# Mutating a nanobody against a mitochondrial ssDNA-binding protein

The target was the mitochondrial ssDNA-binding protein from Eurotiales.

Target sequence: MNTFASIRPTLRLAASAPTMAARSFSSSAARSVARMIITGRLGSEPELSATSTGQDIIRYSVGTSTGSRDKPHTSWFRVATFLPEGAQRDYILSLPKGTLVYLEGDASMRSYEDAEGRKQTSLSLVQRHLDVLKRGTSGEEESH

Starting nanobody, numbered sequentially: EVQLVESGGGLVQAGGSLRLSCVASGITGDLFLMAWYRQPPGNERDWVATIALESTKYADSVKGRFTVSRDNAKNTLYLQMNSLEPEDTATYYCWDFFLKIWGQGTLVTVSS

Structure prediction before any mutation:
Amino acid sequence: MNTFASIRPTLRLAASAPTMAARSFSSSAARSVARMIITGRLGSEPELSATSTGQDIIRYSVGTSTGSRDKPHTSWFRVATFLPEGAQRDYILSLPKGTLVYLEGDASMRSYEDAEGRKQTSLSLVQRHLDVLKRGTSGEEESH
Amino acid sequence: EVQLVESGGGLVQAGGSLRLSCVASGITGDLFLMAWYRQPPGNERDWVATIALESTKYADSVKGRFTVSRDNAKNTLYLQMNSLEPEDTATYYCWDFFLKIWGQGTLVTVSS
Repeated sequence: MNTFASIRPTLRLAASAPTMAARSFSSSAARSVARMIITGRLGSEPELSATSTGQDIIRYSVGTSTGSRDKPHTSWFRVATFLPEGAQRDYILSLPKGTLVYLEGDASMRSYEDAEGRKQTSLSLVQRHLDVLKRGTSGEEESH
Repeated sequence: EVQLVESGGGLVQAGGSLRLSCVASGITGDLFLMAWYRQPPGNERDWVATIALESTKYADSVKGRFTVSRDNAKNTLYLQMNSLEPEDTATYYCWDFFLKIWGQGTLVTVSS
């Protein structure tokens, strides 16, 4: 950096420079990835989609509130995660509507035409990491 | 309208190989979270394999013999089936977890 102006800390670019990773990839670094970080609230209790073969998928939605004071807007993000039977699965399935979460997910956007020929765009996330920031309560959400 | 159309089924001798395709029509973008299922004659539909963006999972009965993959440029999901056994005889279906739609199925018959 120049000696006249101190630039921001180098925390984000210290030993993890992207240039080195790009040169050392073996075969798959050409793949693109979209990762999203969302802080928001569960729109409903997470639901388990049981399969006849035990392939379990939990689906939930996370809402983020934005927009102006006269026209608030909630964006809804559909999320899925694969969790085998165990404590982590039970924990996520126990989360009530309105729980505040921090979510990291791999994102994919798809476009299609509905039955009326109108273009639709769908964003879906596969959970990589979920932290509960504030657990919702079943009686507390009456005014929401 | 979104459709999943499987193809590539047929008659094959035990020990042989077959590659199934599932074309997603009416949709653009990645085949993000998809699976293969199969329904043996007279039985329930069984899970075979799942592919997410970067990970795959397989039923124990096919692990090491089957490989799921996708080509997003062609909107196509594949199932490569090697070392086929008579027990692999079934109608094979693809499934989209987010849209909750099934394909029509393609029949695989493995003869001894």

All structures and effects on binding here were computed, not measured.

## Step 1: L99Y

L99Y put an aromatic ring into CDR3 of the starting design, which had no reliable pose to show what Leu99 touched. The mutation was predicted to diminish binding and was dropped. The variant could not be placed either, leaving no structural explanation.

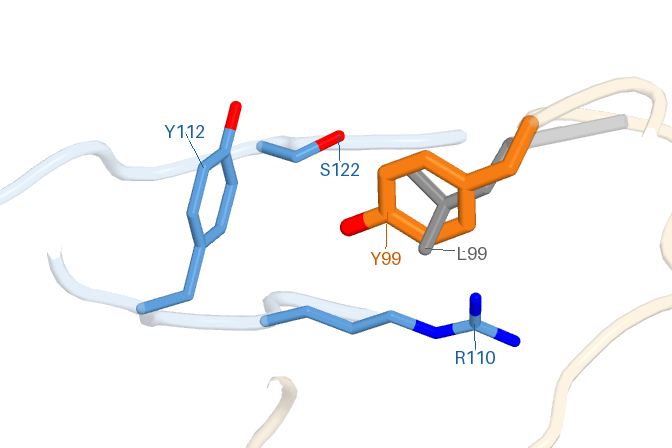
L99Y with target Arg110, Tyr112 and Ser122, showing the old side chain in gray, the new in orange and the target's residues in blue. Each close-up shows one of several predicted models, with close polar atoms joined by dashes; only those that persist from model to model count as bonds in the text.

## Step 2: L31P and A52M

L31P in CDR1 and A52M in CDR2 changed residues whose contacts were likewise unknown. Predicted affinity rose, making this the best design so far.

A defined pose emerged, with Met52 against target Ala80, Thr81, Phe82 and Val126, and Pro31 grazing target Arg110. Methionine may have reached a largely nonpolar surface that alanine could not, and proline may have shaped CDR1, but this step could not separate their effects.

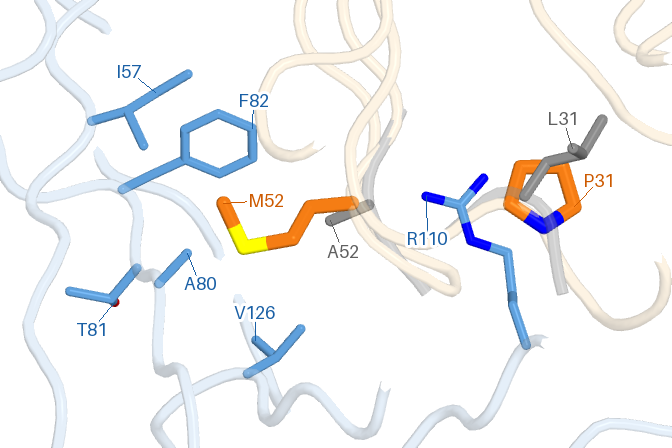
L31P and A52M near target Phe82, Arg110 and Val126, with the old binder overlaid on the new pose.

## Step 3: M52Y

M52Y replaced the methionine lying on target Ala80, Thr81, Phe82 and Val126. Predicted affinity hardly moved, so Met52 stayed.

Tyrosine kept that packing except at target Ala80 and hydrogen-bonded to the backbone of target Phe82 and Gln127. Elsewhere, binder Thr28 lost a hydrogen bond and binder Phe32 shifted, so gains and losses may have cancelled.

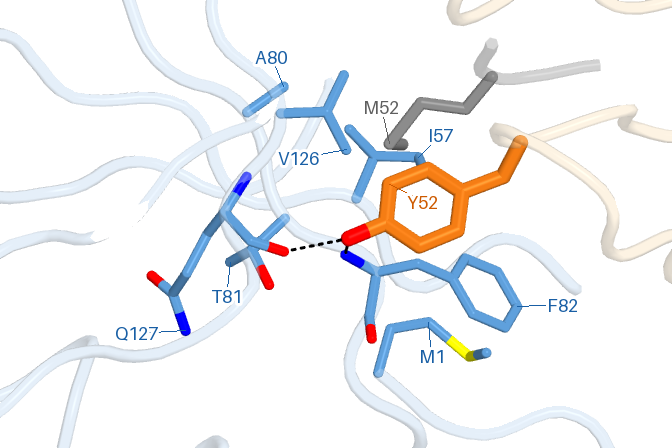
M52Y with target Thr81, Phe82, Val126 and Gln127.

## Step 4: I27F and L53E

I27F enlarged a CDR1 residue resting on target Arg110 and Tyr112, while L53E charged a CDR2 residue touching target Asp106 and Val126. The predicted effect was strongly negative, and both were discarded.

The complex could no longer be modelled reliably. Glutamate beside an aspartate and a valine plausibly brought repulsion and a desolvation cost, though the phenylalanine could also have contributed.

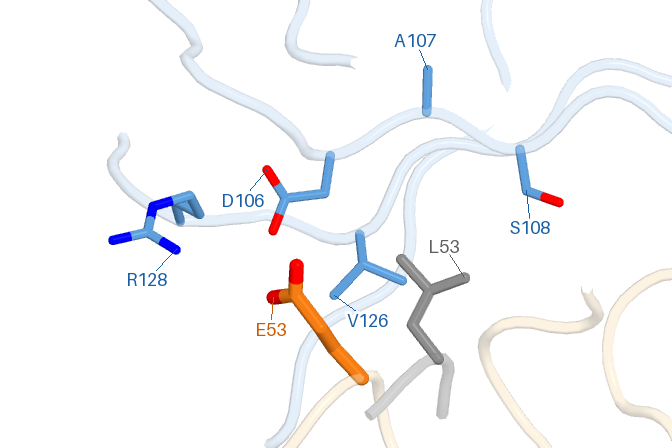
L53E with target Asp106, Val126 and Arg128.

## Step 5: T28D

T28D altered a CDR1 threonine that hydrogen-bonded to the backbone of target Ser111 through both its main chain and its side chain. Binding was predicted to be about the same, and Thr28 remained. Aspartate kept only the main-chain bond, suggesting that the hydroxyl was dispensable.

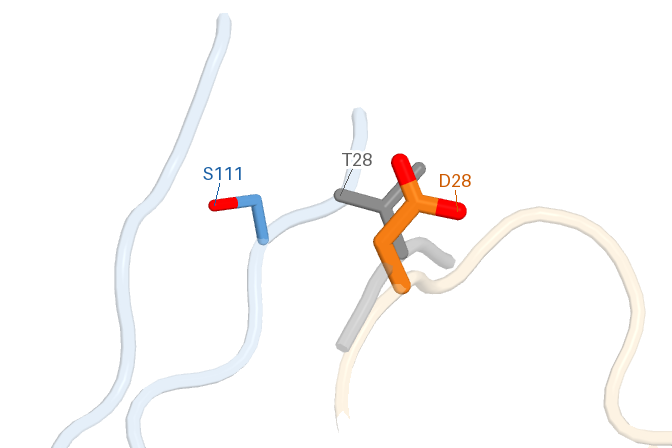
T28D beside target Ser111.

## Step 6: L99S

L99S shortened the CDR3 leucine that now leaned on target Tyr112. It was expected to reduce affinity and was not kept. No dependable pose remained, perhaps because a small polar side chain could not cover the aromatic ring as leucine had.

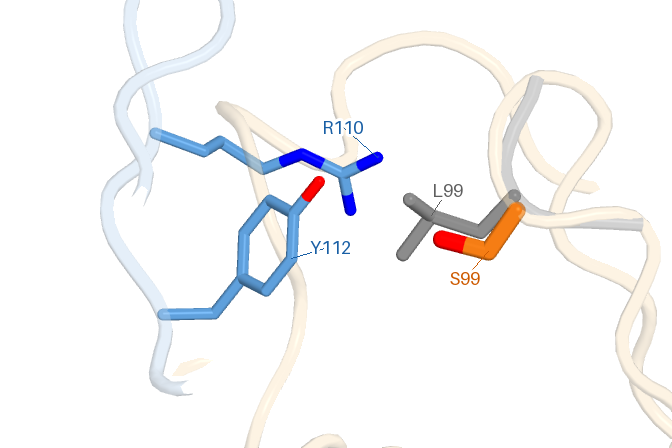
L99S near target Arg110 and Tyr112, with the variant overlaid on the earlier design's pose.

## Step 7: T50M

T50M lengthened a CDR2 residue in contact with target Phe82. Predicted affinity fell, so Thr50 stayed. The binder's placement became uncertain, and one possible cause was crowding, since binder Met52 already lay against the same phenylalanine.

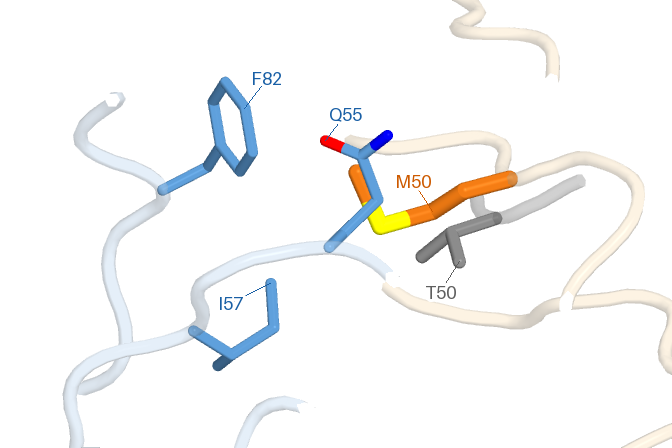
T50M with target Gln55, Ile57 and Phe82.

## Step 8: G29D and M52Y

G29D added a side chain where CDR1 skimmed target Met109 and Arg110, and M52Y again replaced the methionine on the patch around target Phe82. The pair was predicted to diminish binding sharply and was rejected.

There was no trustworthy pose to inspect. Since M52Y alone had been neutral, G29D was the likelier cause. The loop may have needed glycine's small size or backbone freedom.

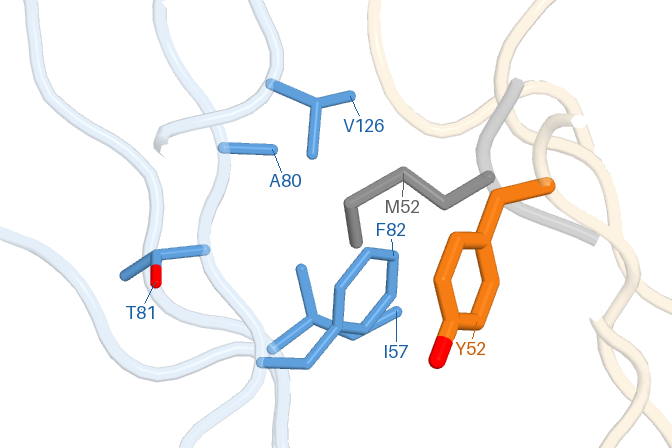
M52Y with target Ala80, Thr81, Phe82 and Val126.

## Step 9: P31W

P31W put a bulky ring where proline only brushed target Arg110. The predicted effect was neutral, and Pro31 was retained. Tryptophan found no lasting partner on the target, which may explain why its extra surface added nothing.

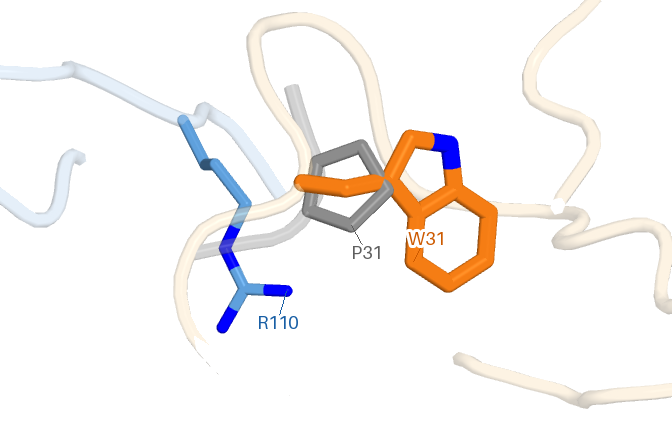
P31W near target Arg110.

## Step 10: K100E

K100E reversed the charge of a CDR3 lysine in marginal contact with target Arg59. Predicted affinity rose substantially, and the variant became the best design so far.

Glu100 formed a salt bridge with that arginine, and binder Phe97 also packed against it. Binder Phe32 moved from target Ala80, Ser124 and Leu125 toward target Asp106 and Ala107. Turning a like-charge encounter into an attraction was the likely source of the gain.

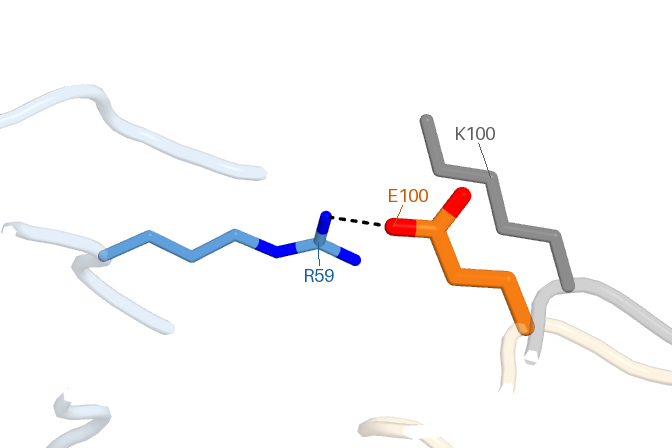
K100E beside target Arg59.

## Step 11: G26V and D30T

G26V and D30T both changed CDR1, where Gly26 lightly touched target Ser111, Tyr112 and Glu113, and the Asp30 backbone hydrogen-bonded to target Ser108. Together they were expected to reduce affinity, and neither was carried forward.

Val26 packed on target Tyr112 and Thr30 kept the backbone bond. Binder Glu1 and Ile27 gained backbone bonds, although the isoleucine lost its packing on target Arg110. These contacts did not clearly explain the decline or single out either mutation.

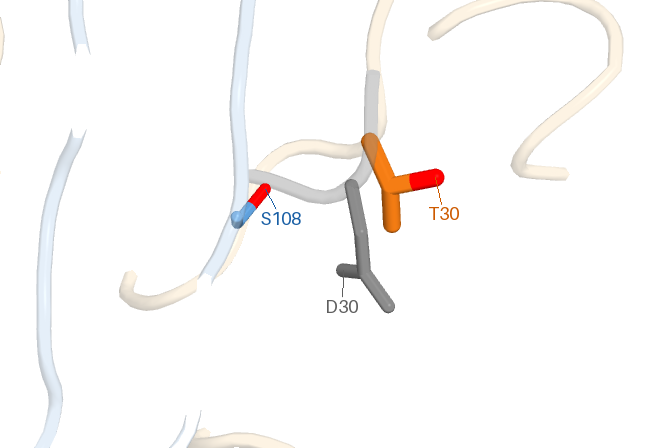
D30T beside target Ser108.

## Step 12: F32L

F32L trimmed a CDR1 side chain lying across target Asp106, Ala107, Ser108 and Val126. This was predicted to boost binding greatly, and Leu32 joined the best design so far.

Leucine kept target Ser108 and Val126 but exchanged the other partners for target Ser124 and Leu125. The phenylalanine had shifted between variants, hinting at an awkward fit, and the smaller branched side chain probably settled better against these strands.

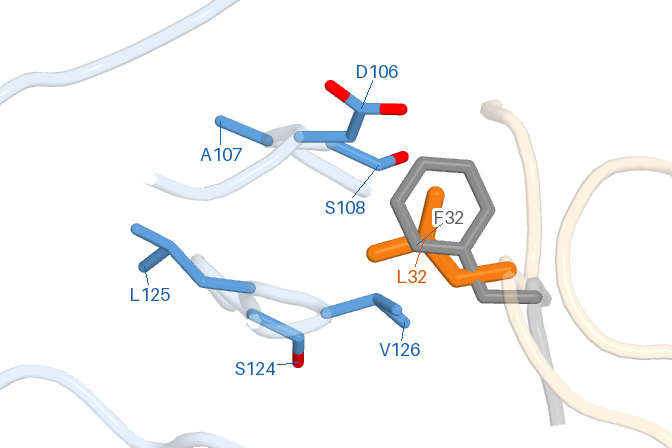
F32L with target Ser108, Ser124, Leu125 and Val126.

## Step 13: G29K and K57I

G29K replaced the glycine skirting target Ser108, Met109 and Arg110, while K57I replaced a CDR2 lysine lying against target Phe82. Predicted affinity fell steeply, and both were dropped.

No credible pose survived. Like step 8, this was consistent with a need for glycine at binder position 29, but losing lysine's long reach could also have mattered.

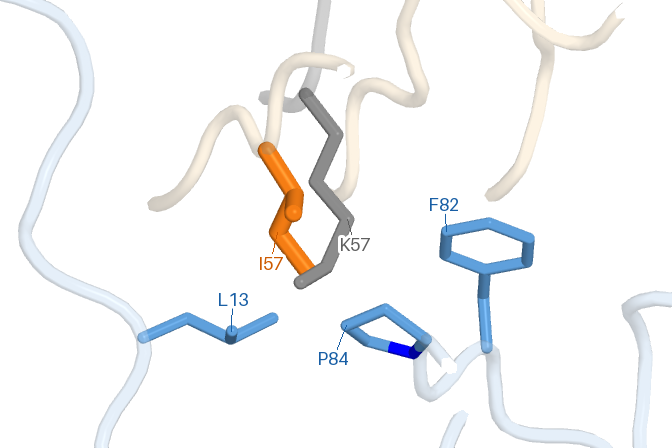
K57I with target Leu13, Phe82 and Pro84.

## Step 14: I27E

I27E introduced an acid where isoleucine packed against target Arg110 and Tyr112. The predicted effect was negative, so Ile27 stayed.

Glu27 made a salt bridge with target Arg110 but gave up the packing. The charge pair apparently did not repay the lost nonpolar contact, whereas K100E had sacrificed almost no contact for its bridge.

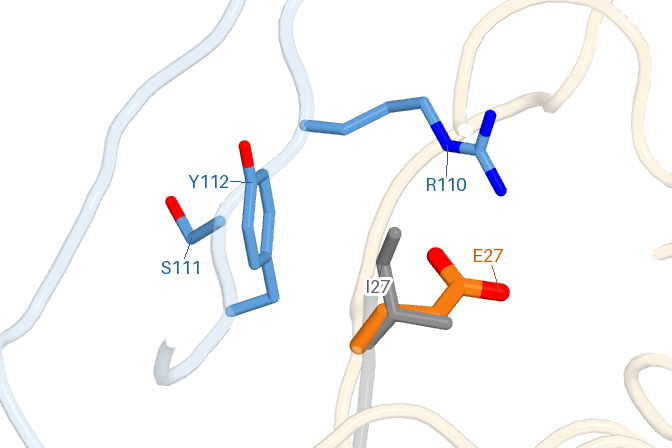
I27E with target Arg110, Ser111 and Tyr112.

## Step 15: L53V and F98W

L53V shortened the leucine on target Asp106 and Val126. F98W enlarged a CDR3 residue that covered target Arg78, Val79, Ala80 and Ser124 and hydrogen-bonded to the arginine through its own backbone. The combination was predicted to diminish binding and was set aside.

Val53 no longer reached target Val126, while Trp98 kept the packing but lost the hydrogen bond. Either loss could have been responsible.

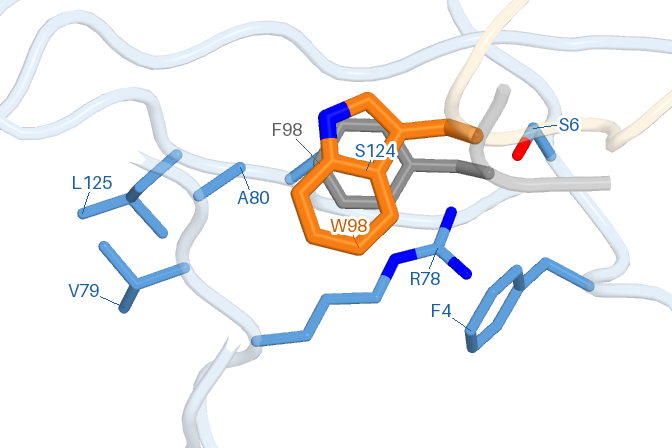
F98W with target Arg78, Val79, Ala80 and Ser124.

## Step 16: L99M

L99M exchanged the leucine touching target Arg110 and Tyr112 for a more flexible residue. Predicted affinity was essentially unchanged, and Leu99 remained. Methionine still lay on target Tyr112. Given the tyrosine and serine results, a medium-sized nonpolar side chain seemed to suit this position.

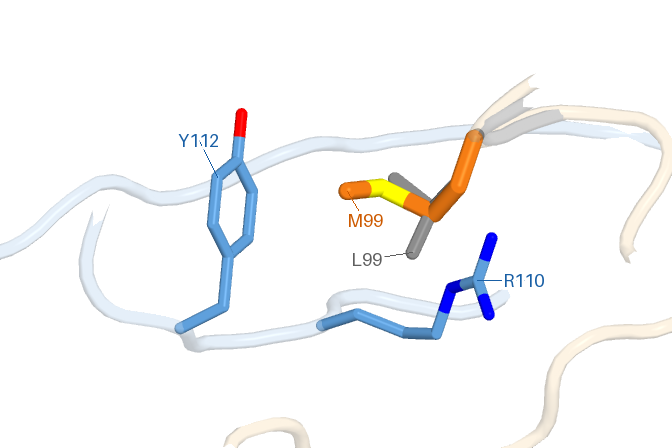
L99M with target Arg110 and Tyr112.

## Step 17: P31L

P31L restored the original leucine where proline just reached target Arg110. The reversion was expected to reduce affinity markedly, so Pro31 was kept.

Leu31 touched the arginine just as lightly, but binder Leu32 slid off target Ser124 and Leu125, and binder Phe98 lost its hydrogen bond to target Arg78. The effect therefore looked indirect. Proline's rigidity alone could not explain it, since tryptophan had been tolerated in an earlier background.

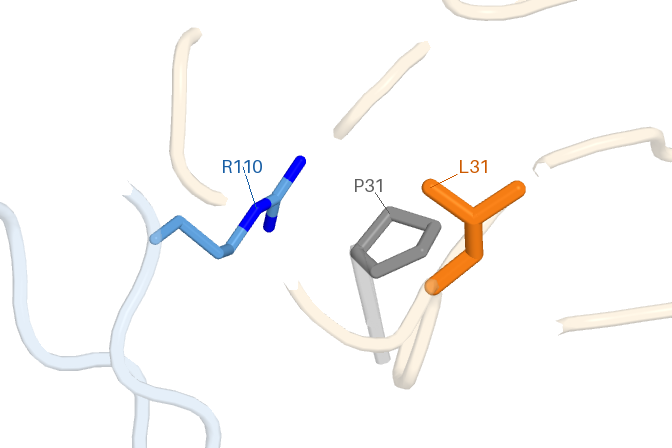
P31L near target Arg110.

## The resulting design and what the target wanted

The best design overall carried L31P, F32L, A52M and K100E, with a confidently modelled interface and far higher predicted affinity than the start.

Final sequence: EVQLVESGGGLVQAGGSLRLSCVASGITGDPLLMAWYRQPPGNERDWVATIMLESTKYADSVKGRFTVSRDNAKNTLYLQMNSLEPEDTATYYCWDFFLEIWGQGTLVTVSS

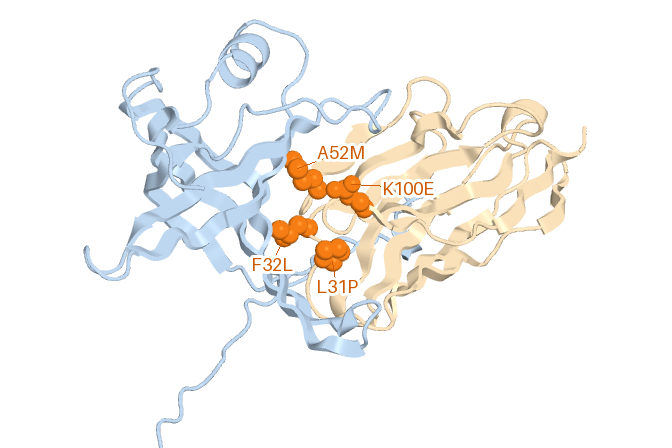
The final complex, with the target in pale blue, the binder in pale orange and the mutated side chains as orange spheres.

The predictions favored well-fitted nonpolar side chains on the target's strands: binder Leu32 against target Ser124 to Val126, methionine or tyrosine at 52 against target Phe82, and binder Ile27 plus leucine or methionine at 99 against target Tyr112. They also favored glutamate at binder position 100, facing target Arg59, and proline over leucine at 31. Binder Leu53, Phe97 and Phe98 supplied further packing, while binder Asp30 and Asp96 formed salt bridges with target Arg31 and Arg110, respectively.

In the binder, the predictions argued against trading packing for polarity at 27 or 99 and against methionine at 50. Replacing Gly29 or Leu53 also looked risky, although that evidence came only from paired mutations.